The target was the Integron Cassette Protein Hfx-Cass5 domain-containing protein.

Target sequence: MLDSFTLTRIGAIMNGYIAQKVPPELRVSVRLTYDISRDELILAEERPSACRYVWDKVNIARFCWSEEGWRVYAPSSEDKSWICVDVIQPSMDFEAQLEQVERDSLGIFWPE

Starting nanobody, numbered sequentially along the chain: QVQLVESGGGLVQAGGSLRLSCAASGFTFSANIMAWYRQAPGKQRELVAAINSFGITGYADFVKGRFTISRGNAKNTVYLQMNSLSVEDTAVYYCATFDEYKPRIKEHYWGQGTQVTVSS

This is the structural model for those sequences.
Amino acid sequence: MLDSFTLTRIGAIMNGYIAQKVPPELRVSVRLTYDISRDELILAEERPSACRYVWDKVNIARFCWSEEGWRVYAPSSEDKSWICVDVIQPSMDFEAQLEQVERDSLGIFWPE
Amino acid sequence: QVQLVESGGGLVQAGGSLRLSCAASGFTFSANIMAWYRQAPGKQRELVAAINSFGITGYADFVKGRFTISRGNAKNTVYLQMNSLSVEDTAVYYCATFDEYKPRIKEHYWGQGTQVTVSS
Repeated sequence: MLDSFTLTRIGAIMNGYIAQKVPPELRVSVRLTYDISRDELILAEERPSACRYVWDKVNIARFCWSEEGWRVYAPSSEDKSWICVDVIQPSMDFEAQLEQVERDSLGIFWPE
Repeated sequence: QVQLVESGGGLVQAGGSLRLSCAASGFTFSANIMAWYRQAPGKQRELVAAINSFGITGYADFVKGRFTISRGNAKNTVYLQMNSLSVEDTAVYYCATFDEYKPRIKEHYWGQGTQVTVSS
């Protein structure tokens, strides 16, 4: 379980990441959002739907915290389940795990 | 081929108004984000305004309600209405377009620019 100071630090990391990842000109059509709790963070991408004032949400990655560190999961394209990304080893370094998702060497996180 | 042609620039007195137009071709205009950027001498190019396919707009902080971006999808044209101009608005203004569905691929298509000069 993460303490409140660690949650605040991870929030700051995510806010900085999102600000750099989505340039101002794209923010009219793309938002990155996250949900954080004491044992996980879910990163999602939102885009406007054809129904005005509604944004469709697509999950990007799930970061799960345990005593072994942060483990990274990718969304299943088939359902709402999560697939463990075994090639990304658990790490105590959240920023390193976020960099792995950003790099997306397997092309499994970001929709294209 | 994507083509963007800006027009409507010129010399204007401080406090005055201009309307920029950008005629677009070579892509599905109604499905793209359209944007205006500007670049003053010795400065980096900066975003002025953007509008998406649904008409959702965004503006840089320096705009402060003075400018309005709009699009006429039937005419494949994006507009920038600029009011209350000041000498700090002097720059070359560029039209740009982005694929709304491929934001990870930061391919920008740019026009040639139109000069806006604001005199005191």

All structures and outcomes below came from computed predictions, and no affinity was measured.

The first mutant carried glycine in place of Phe54, alanine in place of Ile56, leucine in place of Gly58 and tyrosine in place of Ile105. It was predicted to bind far worse than the starting nanobody, which remained the working design. No reliable pose emerged. Phe54 had rested against target Pro48, Ser49 and Ala50, and Ile56 against target Val28 and Pro48, so lost hydrophobic packing in CDR2 was a plausible cause.

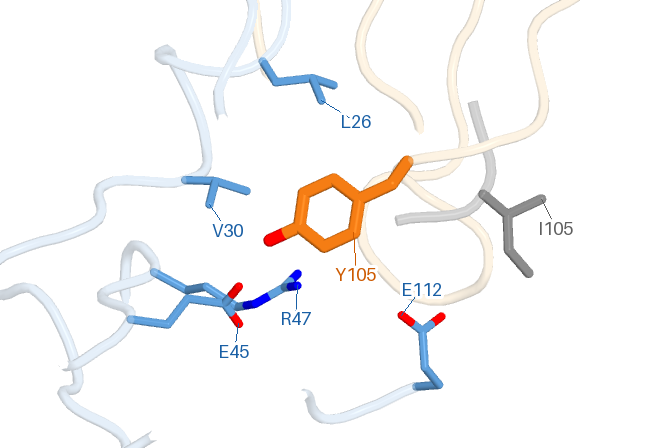
Tyrosine (new, orange) in place of Ile105 (old, gray), overlaid on the earlier pose, with target Leu26, Val30 and Arg47 (blue). Each close-up shows one of several predicted models, with close polar atoms joined by dashes; the description keeps to bonds found in a majority of the models.

With threonine in place of Ile51 and leucine in place of Phe98, the binder was expected to bind about as avidly as the working design. Residue 51 only grazed target Val28 in either form. Leu98 kept the packing on target Glu25 and also reached Leu26, suggesting that the aromatic ring was dispensable. The mutant was not adopted.

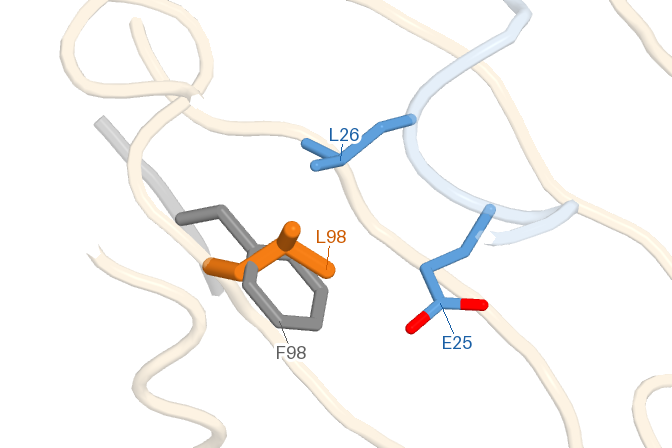
Leucine in place of Phe98, with target Glu25 and Leu26.

Tyrosine in place of Pro103 and glutamate in place of Arg104, both in CDR3, greatly benefited the modelled interaction. Pro103 had touched target Val30 and Arg47. In a shifted pose, the tyrosine packed against target Lys21, Val22, Val30, Leu32 and Trp110 and hydrogen-bonded to Glu45, apparently suiting a hydrophobic patch with a polar edge. Glu104 only brushed target Leu26, giving up the arginine's salt bridge to target Glu45 but also its likely repulsion from Lys21 and Arg47. This mutant became the working design.

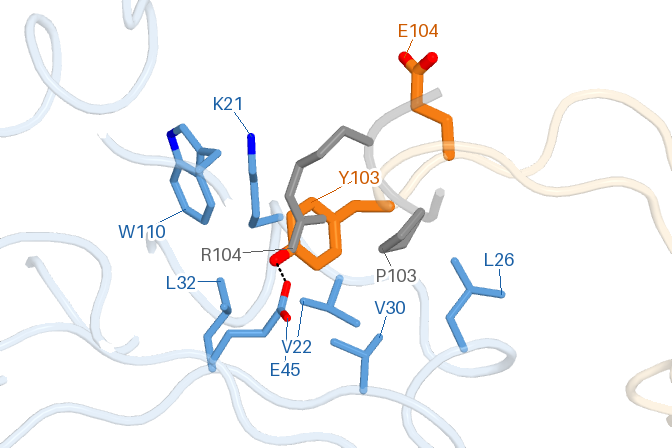
Tyrosine in place of Pro103 and glutamate in place of Arg104, with target Lys21, Leu32, Glu45 and Trp110.

The next mutant combined leucine in place of Phe98, arginine in place of Lys102, alanine in place of Tyr103 and arginine in place of Glu104. Together these helped predicted binding. Whereas Lys102 had made no steady contact, Arg102 formed a salt bridge with target Asp104, packed on Trp110 and made backbone-mediated hydrogen bonds with target Lys21 and Arg103. Binder Arg104 now paired with target Glu102 and hydrogen-bonded to Gln20. Ala103 retained only target Leu32, and Leu98 only Glu25. The new polar contacts may have outweighed the lost packing, and all four mutations entered the working design.

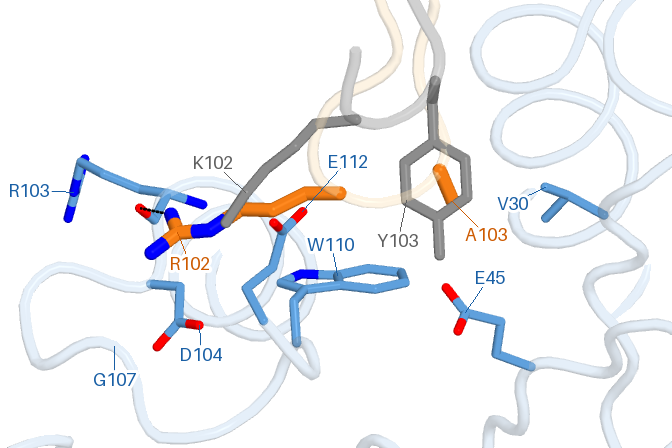
Alanine in place of Tyr103 and arginine in place of Lys102, with target Arg103, Asp104 and Trp110.

Valine in place of Phe54, glutamate in place of Asp99, arginine in place of Tyr101 and phenylalanine in place of Ala103 had the computed effect of sharply reducing binding, and were discarded. Phe103 covered much the same patch as the earlier tyrosine, but binder Arg102 lost its hydrogen bonds to target Lys21 and Arg103. Val54 scarcely reached target Pro48, and Arg101 gave up the tyrosine's packing on target Glu112.

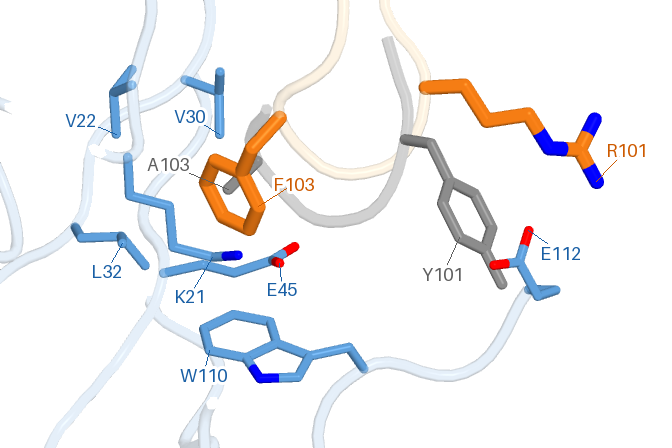
Phenylalanine in place of Ala103 and arginine in place of Tyr101, with target Leu32, Trp110 and Glu112.

A mutant with phenylalanine in place of Asn52 and glutamate in place of Tyr101 was predicted to bind far worse than the working design, and could not be placed with confidence. A phenyl ring cannot reproduce the asparagine's hydrogen bonds to target Ser29 and the Val28 backbone, and Glu101 may have been repelled by target Glu112.

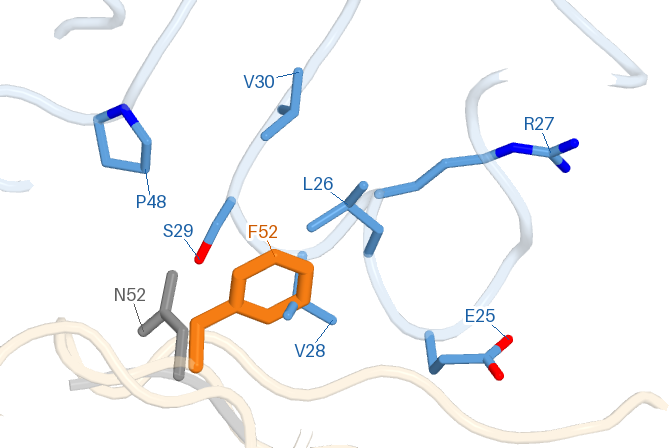
Phenylalanine in place of Asn52, overlaid on the earlier pose, with target Val28 and Ser29.

With serine in place of Asn52, arginine in place of Tyr101, phenylalanine in place of Ala103 and threonine in place of His108, the binder was expected to bind much less avidly. Ser52 touched target Val28 and Ser29 without the former hydrogen bonds, and Thr108 lost the histidine's bond to target Glu25. Phe103 again packed broadly, while binder Arg102 lost its backbone bond to target Lys21.

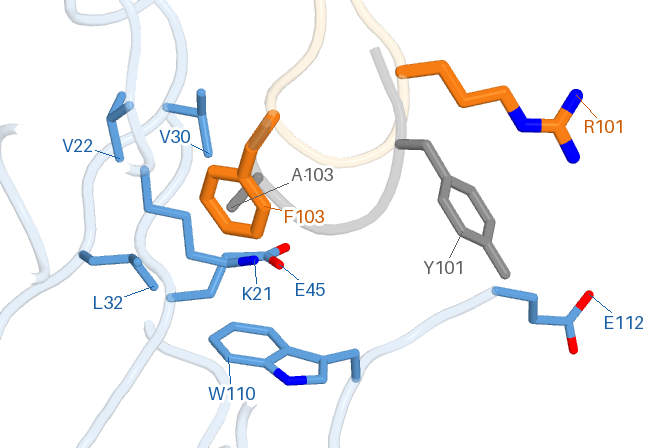
Phenylalanine in place of Ala103 and arginine in place of Tyr101, with target Lys21, Trp110 and Glu112.

With methionine in place of Ala103 and tyrosine in place of His108, the modelled interaction suffered badly. Tyr108 preserved the hydrogen bond to target Glu25, and Met103 extended beyond target Leu32 to Lys21, Val30, Glu45 and Trp110. Binder Arg102, however, lost its hydrogen bonds and its packing on target Asp104, suggesting that a bulky neighbour unseated it.

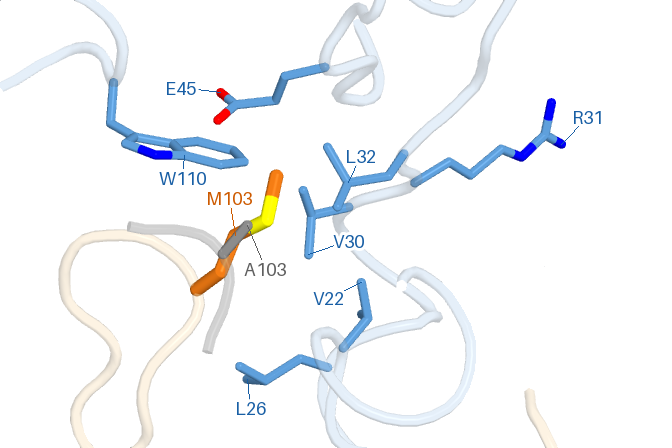
Methionine in place of Ala103, with target Val30, Leu32, Glu45 and Trp110.

Tyrosine in place of Arg102 and isoleucine in place of Ala103 severely hurt predicted binding. Tyr102 packed only on target Glu112 and lacked the charge to pair with Asp104, while binder Glu100 lost its salt bridge to target Arg47. The isoleucine's added contacts with target Lys21, Val30 and Trp110 apparently did not compensate.

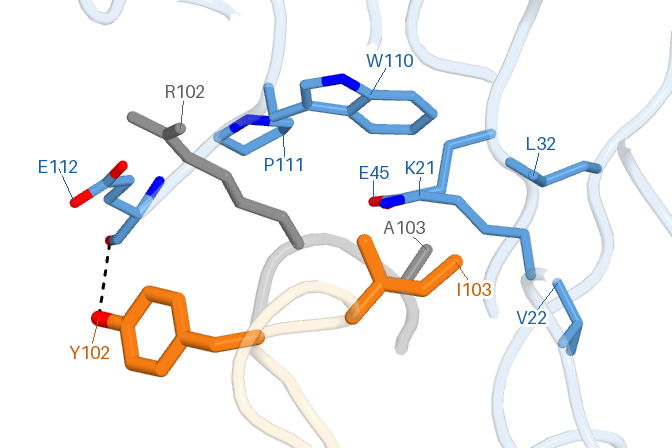
Isoleucine in place of Ala103 and tyrosine in place of Arg102, with target Lys21, Trp110 and Glu112.

The computed effect of leucine in place of Phe54 and glutamine in place of Ala103 was to reduce binding relative to the working design. Leu54 held target Pro48 but no longer covered Ser49 and Ala50. Gln103 gained a hydrogen bond to target Glu45, while binder Arg102 stopped packing on target Asp104. Either loss could have contributed.

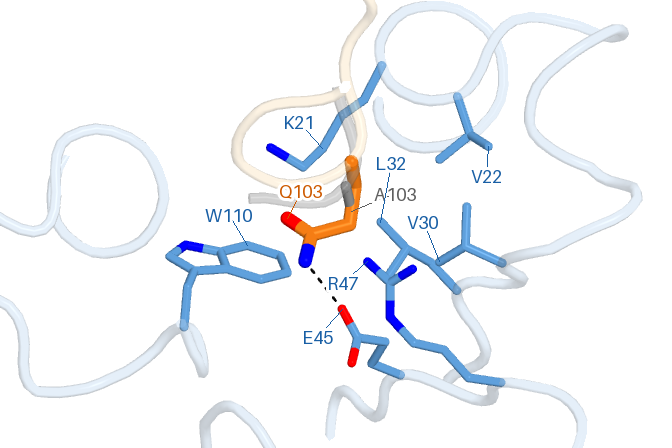
Glutamine in place of Ala103, with target Lys21, Glu45 and Trp110.

The mutant with phenylalanine in place of Ala103 and isoleucine in place of His108 was predicted to bind far worse. The nonpolar isoleucine could not keep the hydrogen bond to target Glu25. Phe103 spread over the patch around target Leu32, once more accompanied by loss of the hydrogen bonds of binder Arg102.

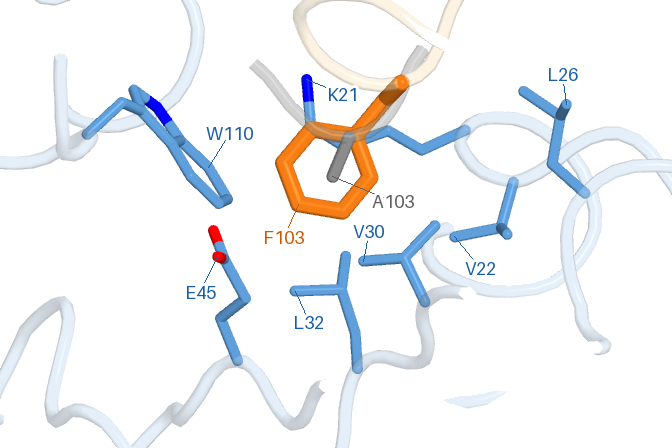
Phenylalanine in place of Ala103, with target Val22, Val30, Leu32 and Trp110.

A binder with leucine in place of Glu100, arginine in place of Tyr101, phenylalanine in place of Ala103 and tyrosine in place of Arg104 was expected to bind far less avidly. Its pose was too uncertain to interpret, but the mutations removed the charges that had paired with target Arg47 and Glu102, which may have loosened CDR3.

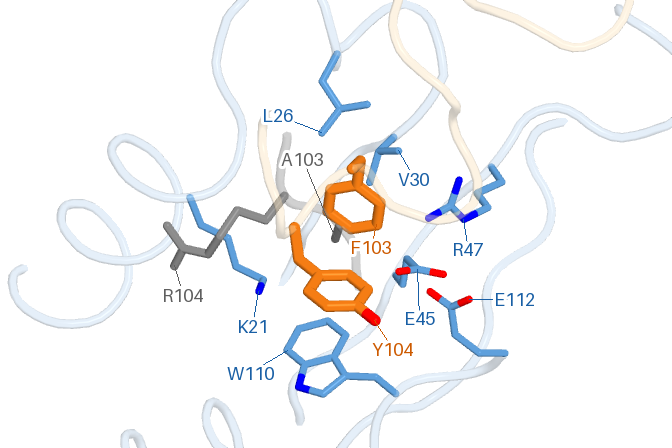
Phenylalanine in place of Ala103 and tyrosine in place of Arg104, overlaid on the earlier pose, with target Lys21, Glu45 and Trp110.

Serine in place of Asn52, glutamate in place of Gly58, phenylalanine in place of Ala103 and threonine in place of His108 came next, and the modelled interaction suffered greatly. Ser52 kept the bond to the target Val28 backbone but not to Ser29, and Glu58 made only glancing contacts. Thr108 did not engage target Glu25. Beside Phe103, binder Arg102 gained a salt bridge to target Glu112 but lost its bonds to target Lys21 and Arg103.

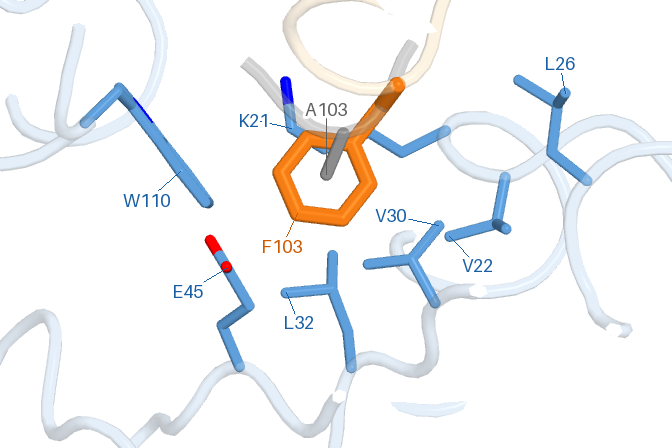
Phenylalanine in place of Ala103, with target Lys21, Leu32, Glu45 and Trp110.

Proline in place of Thr28, lysine in place of Ala31, arginine in place of Tyr101 and proline in place of Ala103 together hurt predicted binding severely. Positions 28 and 31 had no steady target contact before or after. Pro103 touched target Val30 instead of Leu32, and the Arg101 backbone bonded to target Arg47. Binder Glu100 lost its salt bridge to that residue and Arg102 its bond to target Lys21, perhaps because proline reshaped the loop.

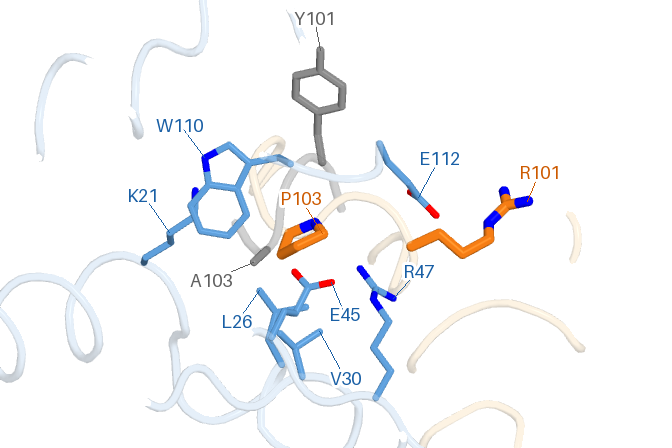
Proline in place of Ala103 and arginine in place of Tyr101, with target Val30, Arg47 and Glu112.

Tyrosine in place of Phe54, aspartate in place of Leu98, tyrosine in place of Arg102 and lysine in place of Arg104 had the computed effect of greatly reducing binding. No dependable pose was found. Asp98 would have set a negative charge beside target Glu25, and Tyr102 could not form the salt bridge to target Asp104, though neither cause was isolated.

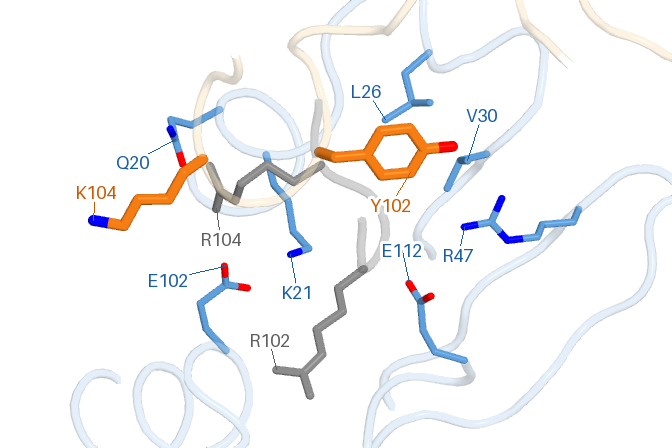
Tyrosine in place of Arg102 and lysine in place of Arg104, overlaid on the earlier pose, with target Gln20, Lys21 and Glu102.

A mutant with tryptophan in place of Asn52, methionine in place of Ala103, alanine in place of Ile105 and lysine in place of His108 was predicted to bind far worse, again without a trustworthy pose. Tryptophan may have been too large for the asparagine's site at target Val28 and Ser29, and alanine probably forfeited the isoleucine's packing on target Pro23, Glu25 and Leu26.

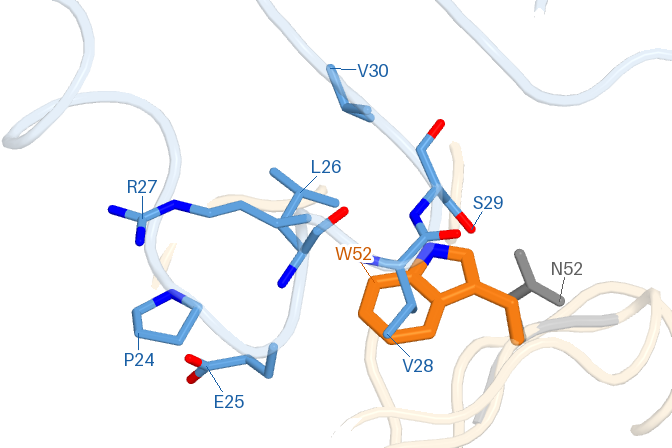
Tryptophan in place of Asn52, overlaid on the earlier pose, with target Arg27, Val28 and Ser29.

With valine in place of Phe54 and methionine in place of Glu100, the binder was expected to bind less avidly than the working design. The short valine only skimmed target Pro48 and Ser49. Met100 packed on target Leu26 and Val30 and removed a like charge near Glu112, but could not pair with Arg47. The salt bridge from binder Arg102 to target Asp104 also disappeared.

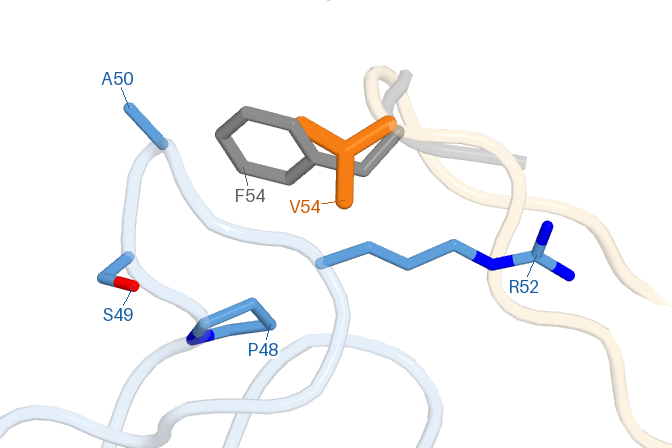
Valine in place of Phe54, with target Pro48, Ser49, Ala50 and Arg52.

With serine in place of Asn52 and phenylalanine in place of Ala103, the modelled interaction suffered heavily. Ser52 retained only packing on target Val28, and binder Arg102 lost its bonds to target Lys21 and Arg103. The wider packing of Phe103 again seemed a poor exchange for hydrogen bonds.

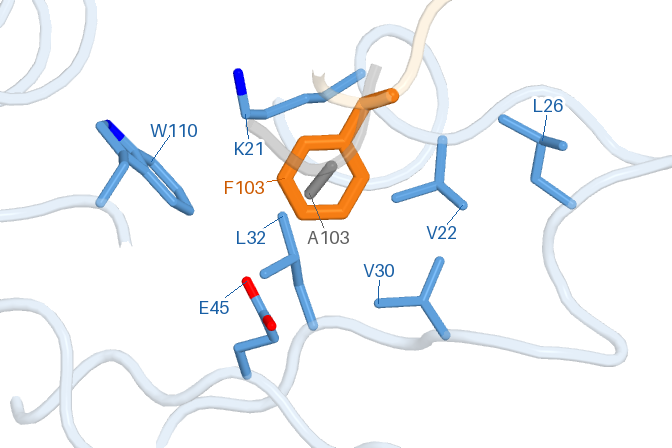
Phenylalanine in place of Ala103, with target Lys21, Val30, Leu32 and Trp110.

Phenylalanine in place of Ile56, leucine in place of Thr57, phenylalanine in place of Ala103 and isoleucine in place of Arg104 greatly hurt predicted binding. Phe56 added packing on target Trp55, and residue 57 stayed peripheral. Ile104 lost the arginine's links to target Gln20, Lys21 and Glu102, and binder Arg102 again lost its hydrogen bonds beside Phe103.

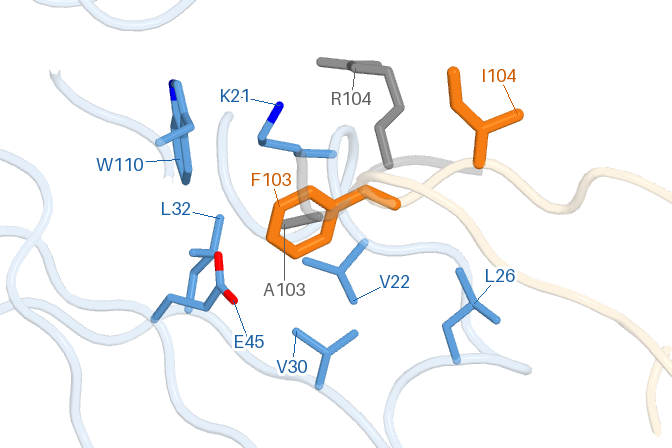
Phenylalanine in place of Ala103 and isoleucine in place of Arg104, with target Lys21, Leu26 and Trp110.

The best design overall was the fourth mutant, which was predicted to bind far better than the start and had a confidently modelled interface. It carried leucine in place of Phe98, arginine in place of Lys102 and alanine in place of Pro103, with the original Arg104 restored.

Final sequence: QVQLVESGGGLVQAGGSLRLSCAASGFTFSANIMAWYRQAPGKQRELVAAINSFGITGYADFVKGRFTISRGNAKNTVYLQMNSLSVEDTAVYYCATLDEYRARIKEHYWGQGTQVTVSS

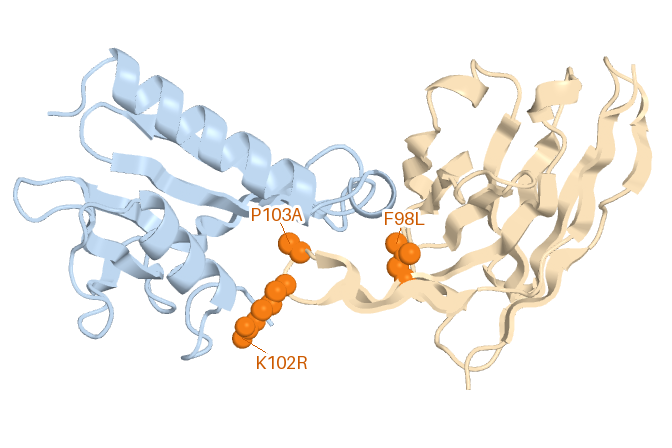
The final complex, with the target pale blue, the binder pale orange and side chains that differ from the start as orange spheres.

The predictions favored a CDR3 that matched the target's charges: arginine at 102 for target Asp104, arginine at 104 for target Glu102, and glutamate at 100 for target Arg47. Between the arginines they favored alanine. Tyrosine at 103 belonged to an improved design while lysine occupied 102, but every replacement of Ala103 beside Arg102 fared worse, although always in the company of other mutations.

In CDR2, they favored a compact hydrogen-bonding asparagine at 52 against target Val28 and Ser29, with phenylalanine at 54 and isoleucine at 56 around target Pro48. Target Glu25 was held by hydrogen bonds from binder Tyr37 and His108 and by packing from Ile105 and either leucine or phenylalanine at 98. With the caution that no mutation was tested alone, the predictions argued against bulky rings or serine at 52, smaller side chains at 54, new acids facing target Glu25 or Glu112, and extra packing at 103 gained at the expense of the neighbouring polar contacts.